# Nanobody mutations against a Mesorhizobium CpXC protein

The target was a CpXC domain-containing protein from Mesorhizobium, possibly a single domain of it.

Target sequence: MPWTLMHAHDAGQVARIRCGHCNIKRFYKPKELREVIGNVSIEDVRAKVRCEKCGRKESMNAELFHPVGQEAVTIRFRRLVEIRWEKRVIWKDE

Starting nanobody (VHH): DVQLVESGGGLVQPGGSLRLSCAASESISSKYYMAWYRQGPGEQRELVAVILNKGTTEYADSVKGRFTISRDNAKNMVYLLMSNLRPEDTAVYYCNRGSSAPWGQGTQVTVSS

Computed backbone of the complex, before any changes:
């Protein structure tokens, strides 16, 4: 069984997701990230996310870690506020 | 980004022992957990063992009591001591720093009489 986002939550870990192309990075609580992309392993996260700036998936890097020292007090999390579902109607001529 | 190089694999008889090594190009201390994975022929890669930054360990049920993960942060090394090896432990073994970075080449372990 893989080391999942819920294992990471229980262990007190933080997820860092970085676009290698844009060098934009974001910090997530693993439990909240799980709500968006499922209870996957960090190794599989790249397939589930894309960069908000360039839109690419292939440059995404994800990492689980325990923050220490100054980082532990300066991290700002990207927080989950809401998941919305929208109706999409698709028509086709026969 | 960190490079991880696995070594120490080989051919052993059932019941034998091996110690695998993982050399990291960057510090693995205080911040990171480390893990060993393995992939058998035609199988998906599976987690074998985890060691957290504070030394707590967890193991797959199939290897509990036989394998021991450890780390030497001063040397940037991670180890997997494998005892009482079985044919089903035959696989390529990989280490990982809990990231989506590309996997290394791994080290082959073959358990056969």

The site comprised the target's N-terminal loop around W3, A11 and Q13 nearby, the strand from M60 to F65 with the loop after it, and helical residues including E43, R46 and E71. Numbering is sequential along each chain and follows no antibody scheme.

All structures and outcomes here were computed, and none was measured in a lab. Each design mutated the baseline, the best nanobody so far, and was compared with it. Mutations came in pairs, so their individual effects remained uncertain.

## L52F and N53S

L52F with N53S was predicted to impair binding. In CDR2, L52 had rested against target W3, and N53 had hydrogen-bonded to target H66. The mutant could not be placed reliably; phenylalanine may have been too bulky, or serine too short.

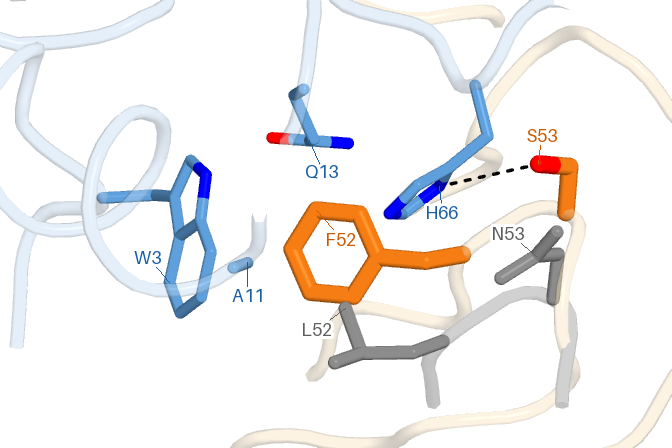
L52F and N53S near target W3 and H66, with old side chains gray, new ones orange and target residues blue. Only one of the repeated predictions is pictured each time, with dashes for its possible hydrogen bonds; only those that persist from model to model count as bonds in the text.

## Y33H and E58Q

Y33H with E58Q was expected to enhance affinity and became the baseline. In CDR1, histidine kept the tyrosine's packing against target W3 and L64 and formed a hydrogen bond to target Q13. In CDR2, E58 had leaned on target W3, whereas neutral Q58 only grazed target W3 and H7.

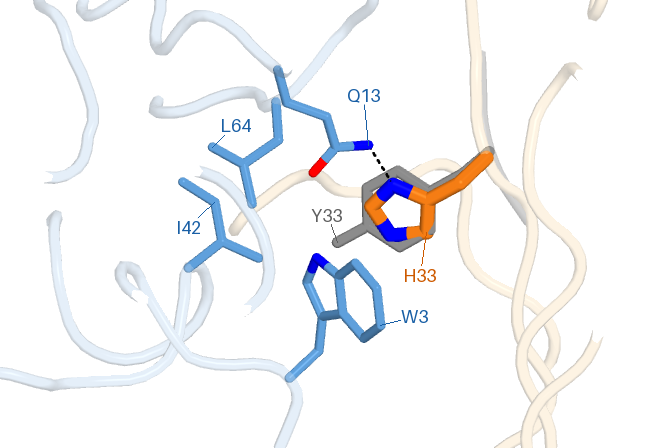
Y33H with target W3, Q13 and L64.

## Y32K and V50M

Y32K with V50M was predicted to be very harmful, leaving no dependable binding mode. Y32 had hydrogen-bonded to target E63 and lain against it and target F65, while V50 in CDR2 had contacted target W3. Lysine could complement the glutamate's charge, but probably made a poor substitute for a flat ring.

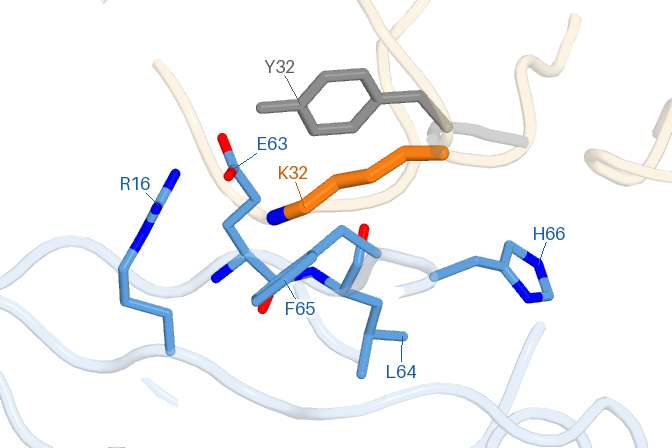
Y32K, overlaid on the earlier pose, with target E63 and F65.

## N53L and S99H

N53L with S99H was expected to hurt. Leucine still touched target H66 but could not hydrogen-bond to it. In CDR3, S99 had packed against target E63, whereas histidine met target W3. Neighboring S100 gained a hydrogen bond to target E43 but lost its backbone pairing with target A62, suggesting that the loop had been displaced.

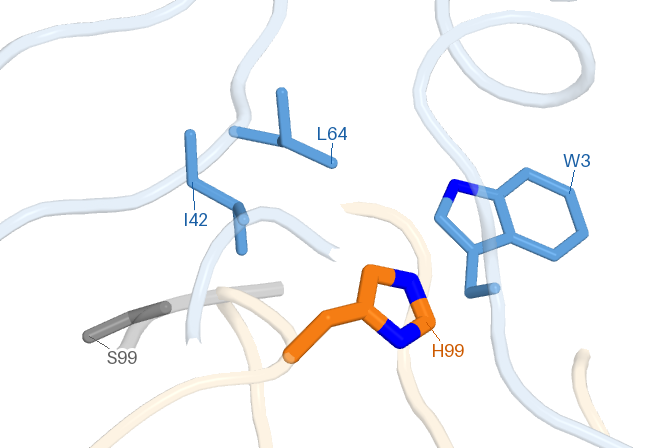
S99H with target W3, I42 and L64, the old binder overlaid on the new pose.

## Q58A and G98I

A large loss of affinity was predicted for Q58A with G98I, whose placement was uncertain. Q58 had been peripheral, but G98 in CDR3 had formed a backbone hydrogen bond with target L64. Isoleucine branches right beside the backbone and may have disturbed that pairing.

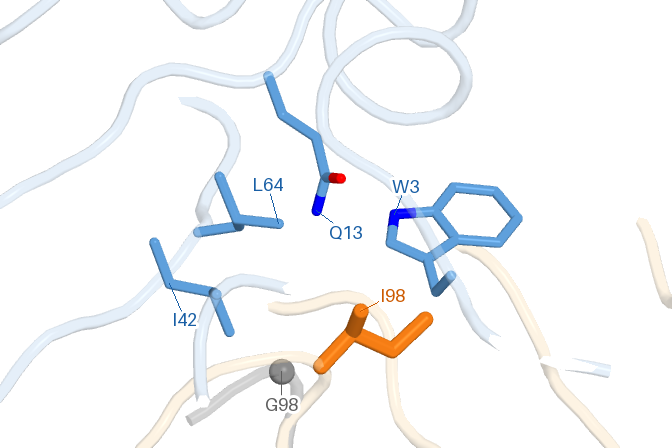
G98I with target W3, I42 and L64.

## S99F and S100L

S99F with S100L was predicted to impair binding severely, and no credible complex emerged. S99 had lain against target E63, while S100 had touched target E43 and bonded to the backbone of target A62. Large hydrophobic side chains probably fitted this polar stretch poorly.

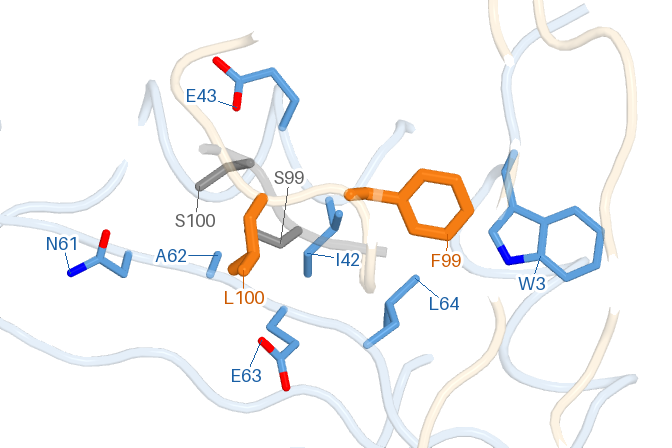
S99F and S100L with target E43, A62 and E63.

## Y32I and S100R

Y32I with S100R was expected to reduce affinity sharply. Isoleucine removed the ring that had met target E63 and F65, and arginine replaced the small serine bonded to target A62. Target E43 offered an opposite charge, but the mutant found no reliable pose, perhaps for lack of room.

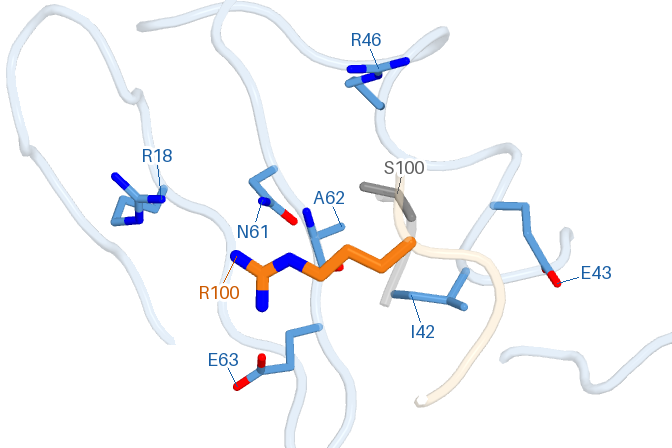
S100R, overlaid on the earlier pose, with target E43, R46 and A62.

## K31T and L52K

K31T with L52K was expected to hurt badly and left the docking unresolved. K31 in CDR1 had packed against target F65, paired with the backbone of target H66 and formed a salt bridge with target E71. Threonine could not supply that bridge, and L52K put a charge where leucine had met target W3.

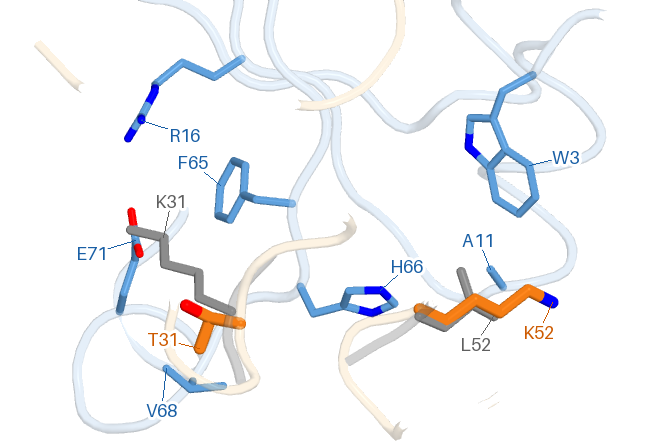
K31T and L52K, overlaid on the earlier pose, with target W3, F65 and E71.

## N53T and R97E

The prediction for N53T with R97E was much weaker binding, with no settled orientation. N53 had hydrogen-bonded to target H66, and R97 in CDR3 had formed a salt bridge with target E63. Reversing that charge plausibly turned attraction into repulsion.

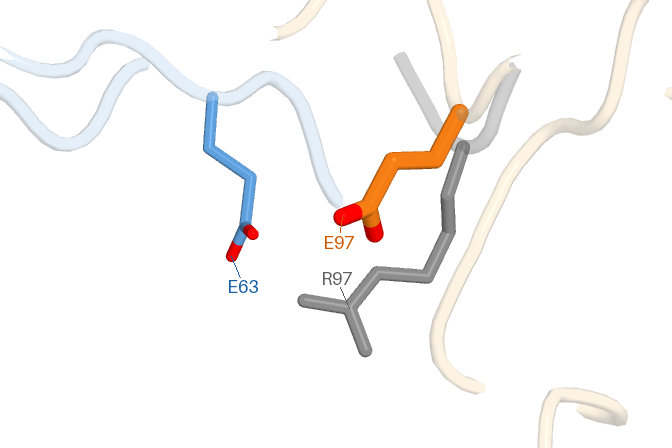
R97E, overlaid on the earlier pose, with target E63.

## Y32L and Y59H

Y32L with Y59H was predicted to be strongly harmful, and its pose was unreliable. Y59 in CDR2 had only brushed target M1, so the likelier cause was losing the Y32 ring against target E63 and F65.

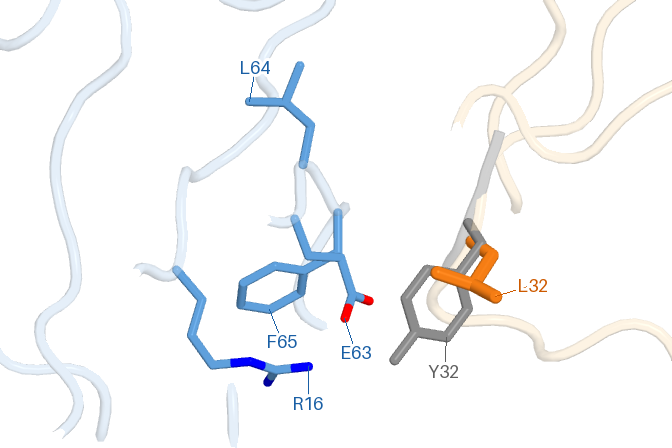
Y32L with target E63 and F65.

## H33F and G98L

H33F with G98L was predicted to improve binding greatly and became the baseline. Phenylalanine gave up the hydrogen bond to target Q13 and the contact with target L64, packing instead against target W3, A11 and Q13. Leucine kept the backbone bond to target L64 and added a side chain against target W3, so both mutations probably helped bury that tryptophan.

Elsewhere, binder S99 and the backbone of A101 gained hydrogen bonds to target N61. Binder N53 lost target H66, and W103 lost its packing against target E43.

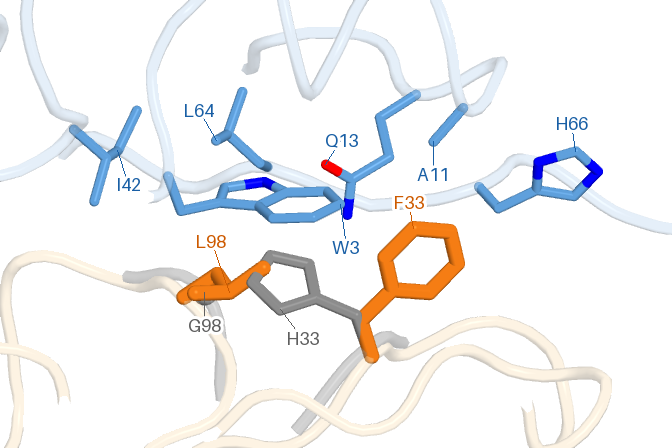
H33F and G98L with target W3, A11, Q13 and L64.

## Y32R and A101F

Y32R with A101F was expected to reduce affinity drastically, and no convincing complex formed. Arginine removed the aromatic partner of target F65. Phenylalanine may also have crowded CDR3, where the A101 backbone had bonded to target N61.

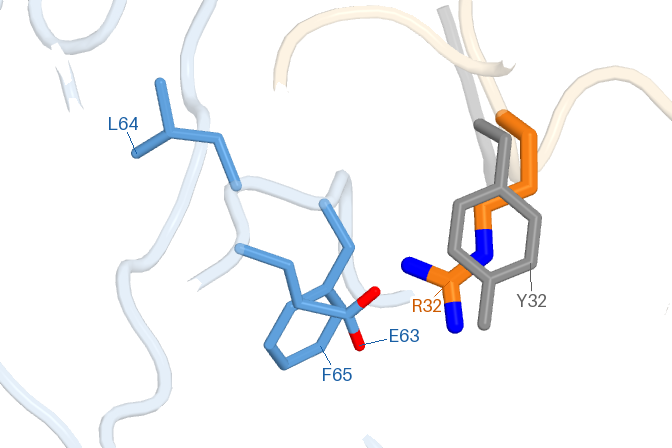
Y32R with target E63 and F65.

## L98V and S100Y

L98V with S100Y was predicted to impair binding heavily, leaving the pose in doubt. Valine was shorter than the leucine that had reached target W3 and, like isoleucine, branched beside the backbone. Tyrosine was probably too large to replace S100, which had touched target R46 and bonded to target N61 and A62.

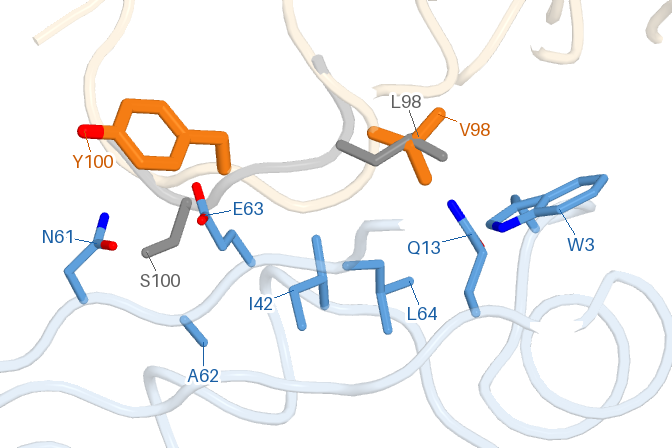
L98V and S100Y, overlaid on the earlier pose, with target W3, N61, A62 and L64.

## K31Q and S99H

K31Q with S99H was expected to hurt considerably and could not be docked with confidence. Glutamine lacked the charge for the salt bridge with target E71. Histidine again added bulk at position 99, where serine had bonded to target N61 and packed against target E63.

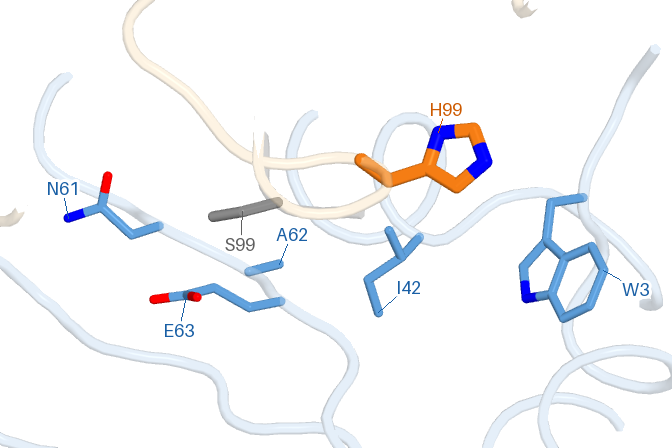
S99H with target W3, N61 and E63.

## S30Y and F33L

S30Y with F33L was predicted to be harmful. Position 30 in CDR1 only skimmed target H66 and V68 with either side chain. L33 kept target W3 and Q13 but exchanged target A11 for H66, while binder L52 and Q58 came away from target W3. A ring at position 33 seemed to fill this space better.

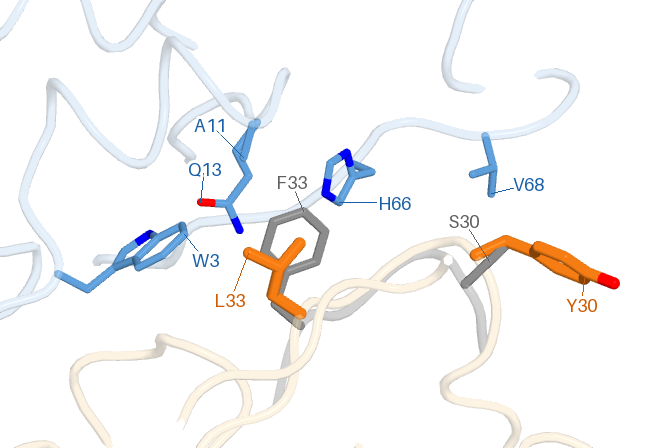
S30Y and F33L with target W3, A11, Q13, H66 and V68.

## Y32W and V50I

Y32W with V50I was expected to help and became the baseline. Y32 had by then packed only against target F65, whereas the broader tryptophan covered target E63 as well. Isoleucine kept the valine's contact with target W3 and also reached target M1. Binder S99 gained a hydrogen bond to target E63, while L47 lost its packing against target P2, and Q58 against target W3.

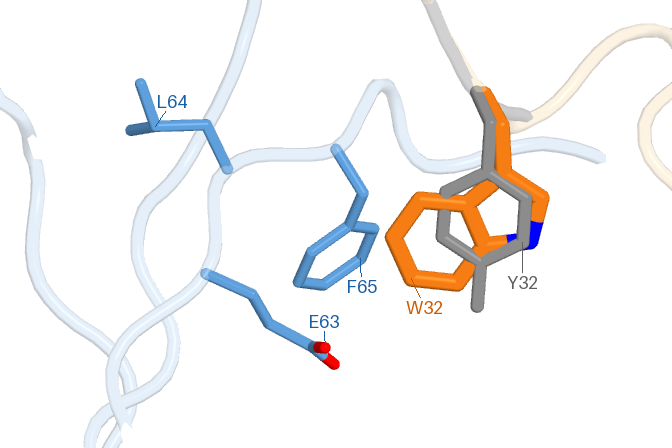
Y32W with target E63, L64 and F65.

## S99D and S100T

S99D with S100T was predicted to reduce affinity steeply, with no trustworthy pose. Aspartate put a negative charge where S99 had hydrogen-bonded to target E63, probably causing repulsion. Threonine kept a hydroxyl, but its extra methyl may have disturbed the bonds S100 had made to target N61 and A62.

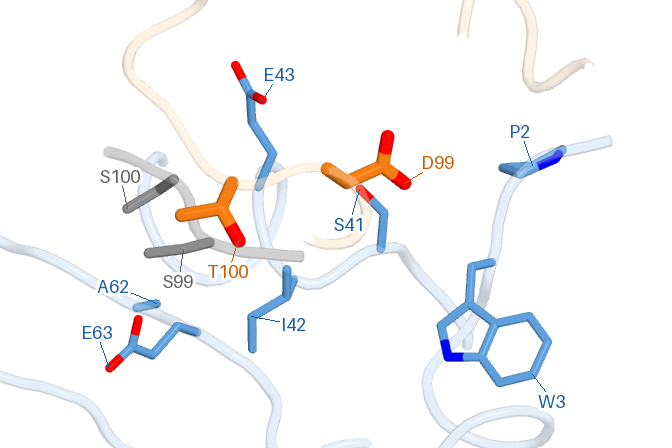
S99D and S100T with target E43, A62 and E63.

## What the predictions favor

The best design carried Y32W, Y33F, V50I, E58Q and G98L. It had a confidently modelled interface and was predicted to bind far better than the starting nanobody.

Final nanobody: DVQLVESGGGLVQPGGSLRLSCAASESISSKWFMAWYRQGPGEQRELVAIILNKGTTQYADSVKGRFTISRDNAKNMVYLLMSNLRPEDTAVYYCNRLSSAPWGQGTQVTVSS

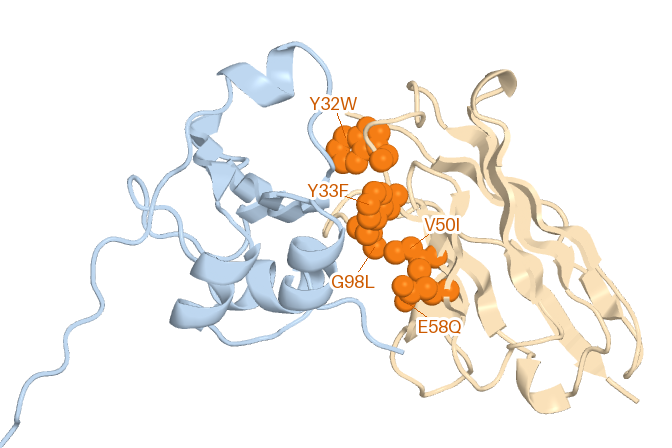
The final complex, with the target pale blue, the binder pale orange and side chains that differ from the start as orange spheres.

The predictions favored surrounding target W3 with hydrophobic side chains: binder F33, framework L47, I50 and L98. They also favored an aromatic ring at binder position 32 against target F65, and positive charges at positions 31 and 97 opposite target E71 and E63. CDR3 paired its backbone with target A62 and L64, with small serines at 99 and 100 supplying hydrogen bonds along that strand.

Subject to the uncertainty of paired mutations, the changes to avoid were nonaromatic residues at 32 or 33, loss of either positive charge, branching beside the backbone at 98, bulk or negative charge at 99, and anything larger than serine at 100.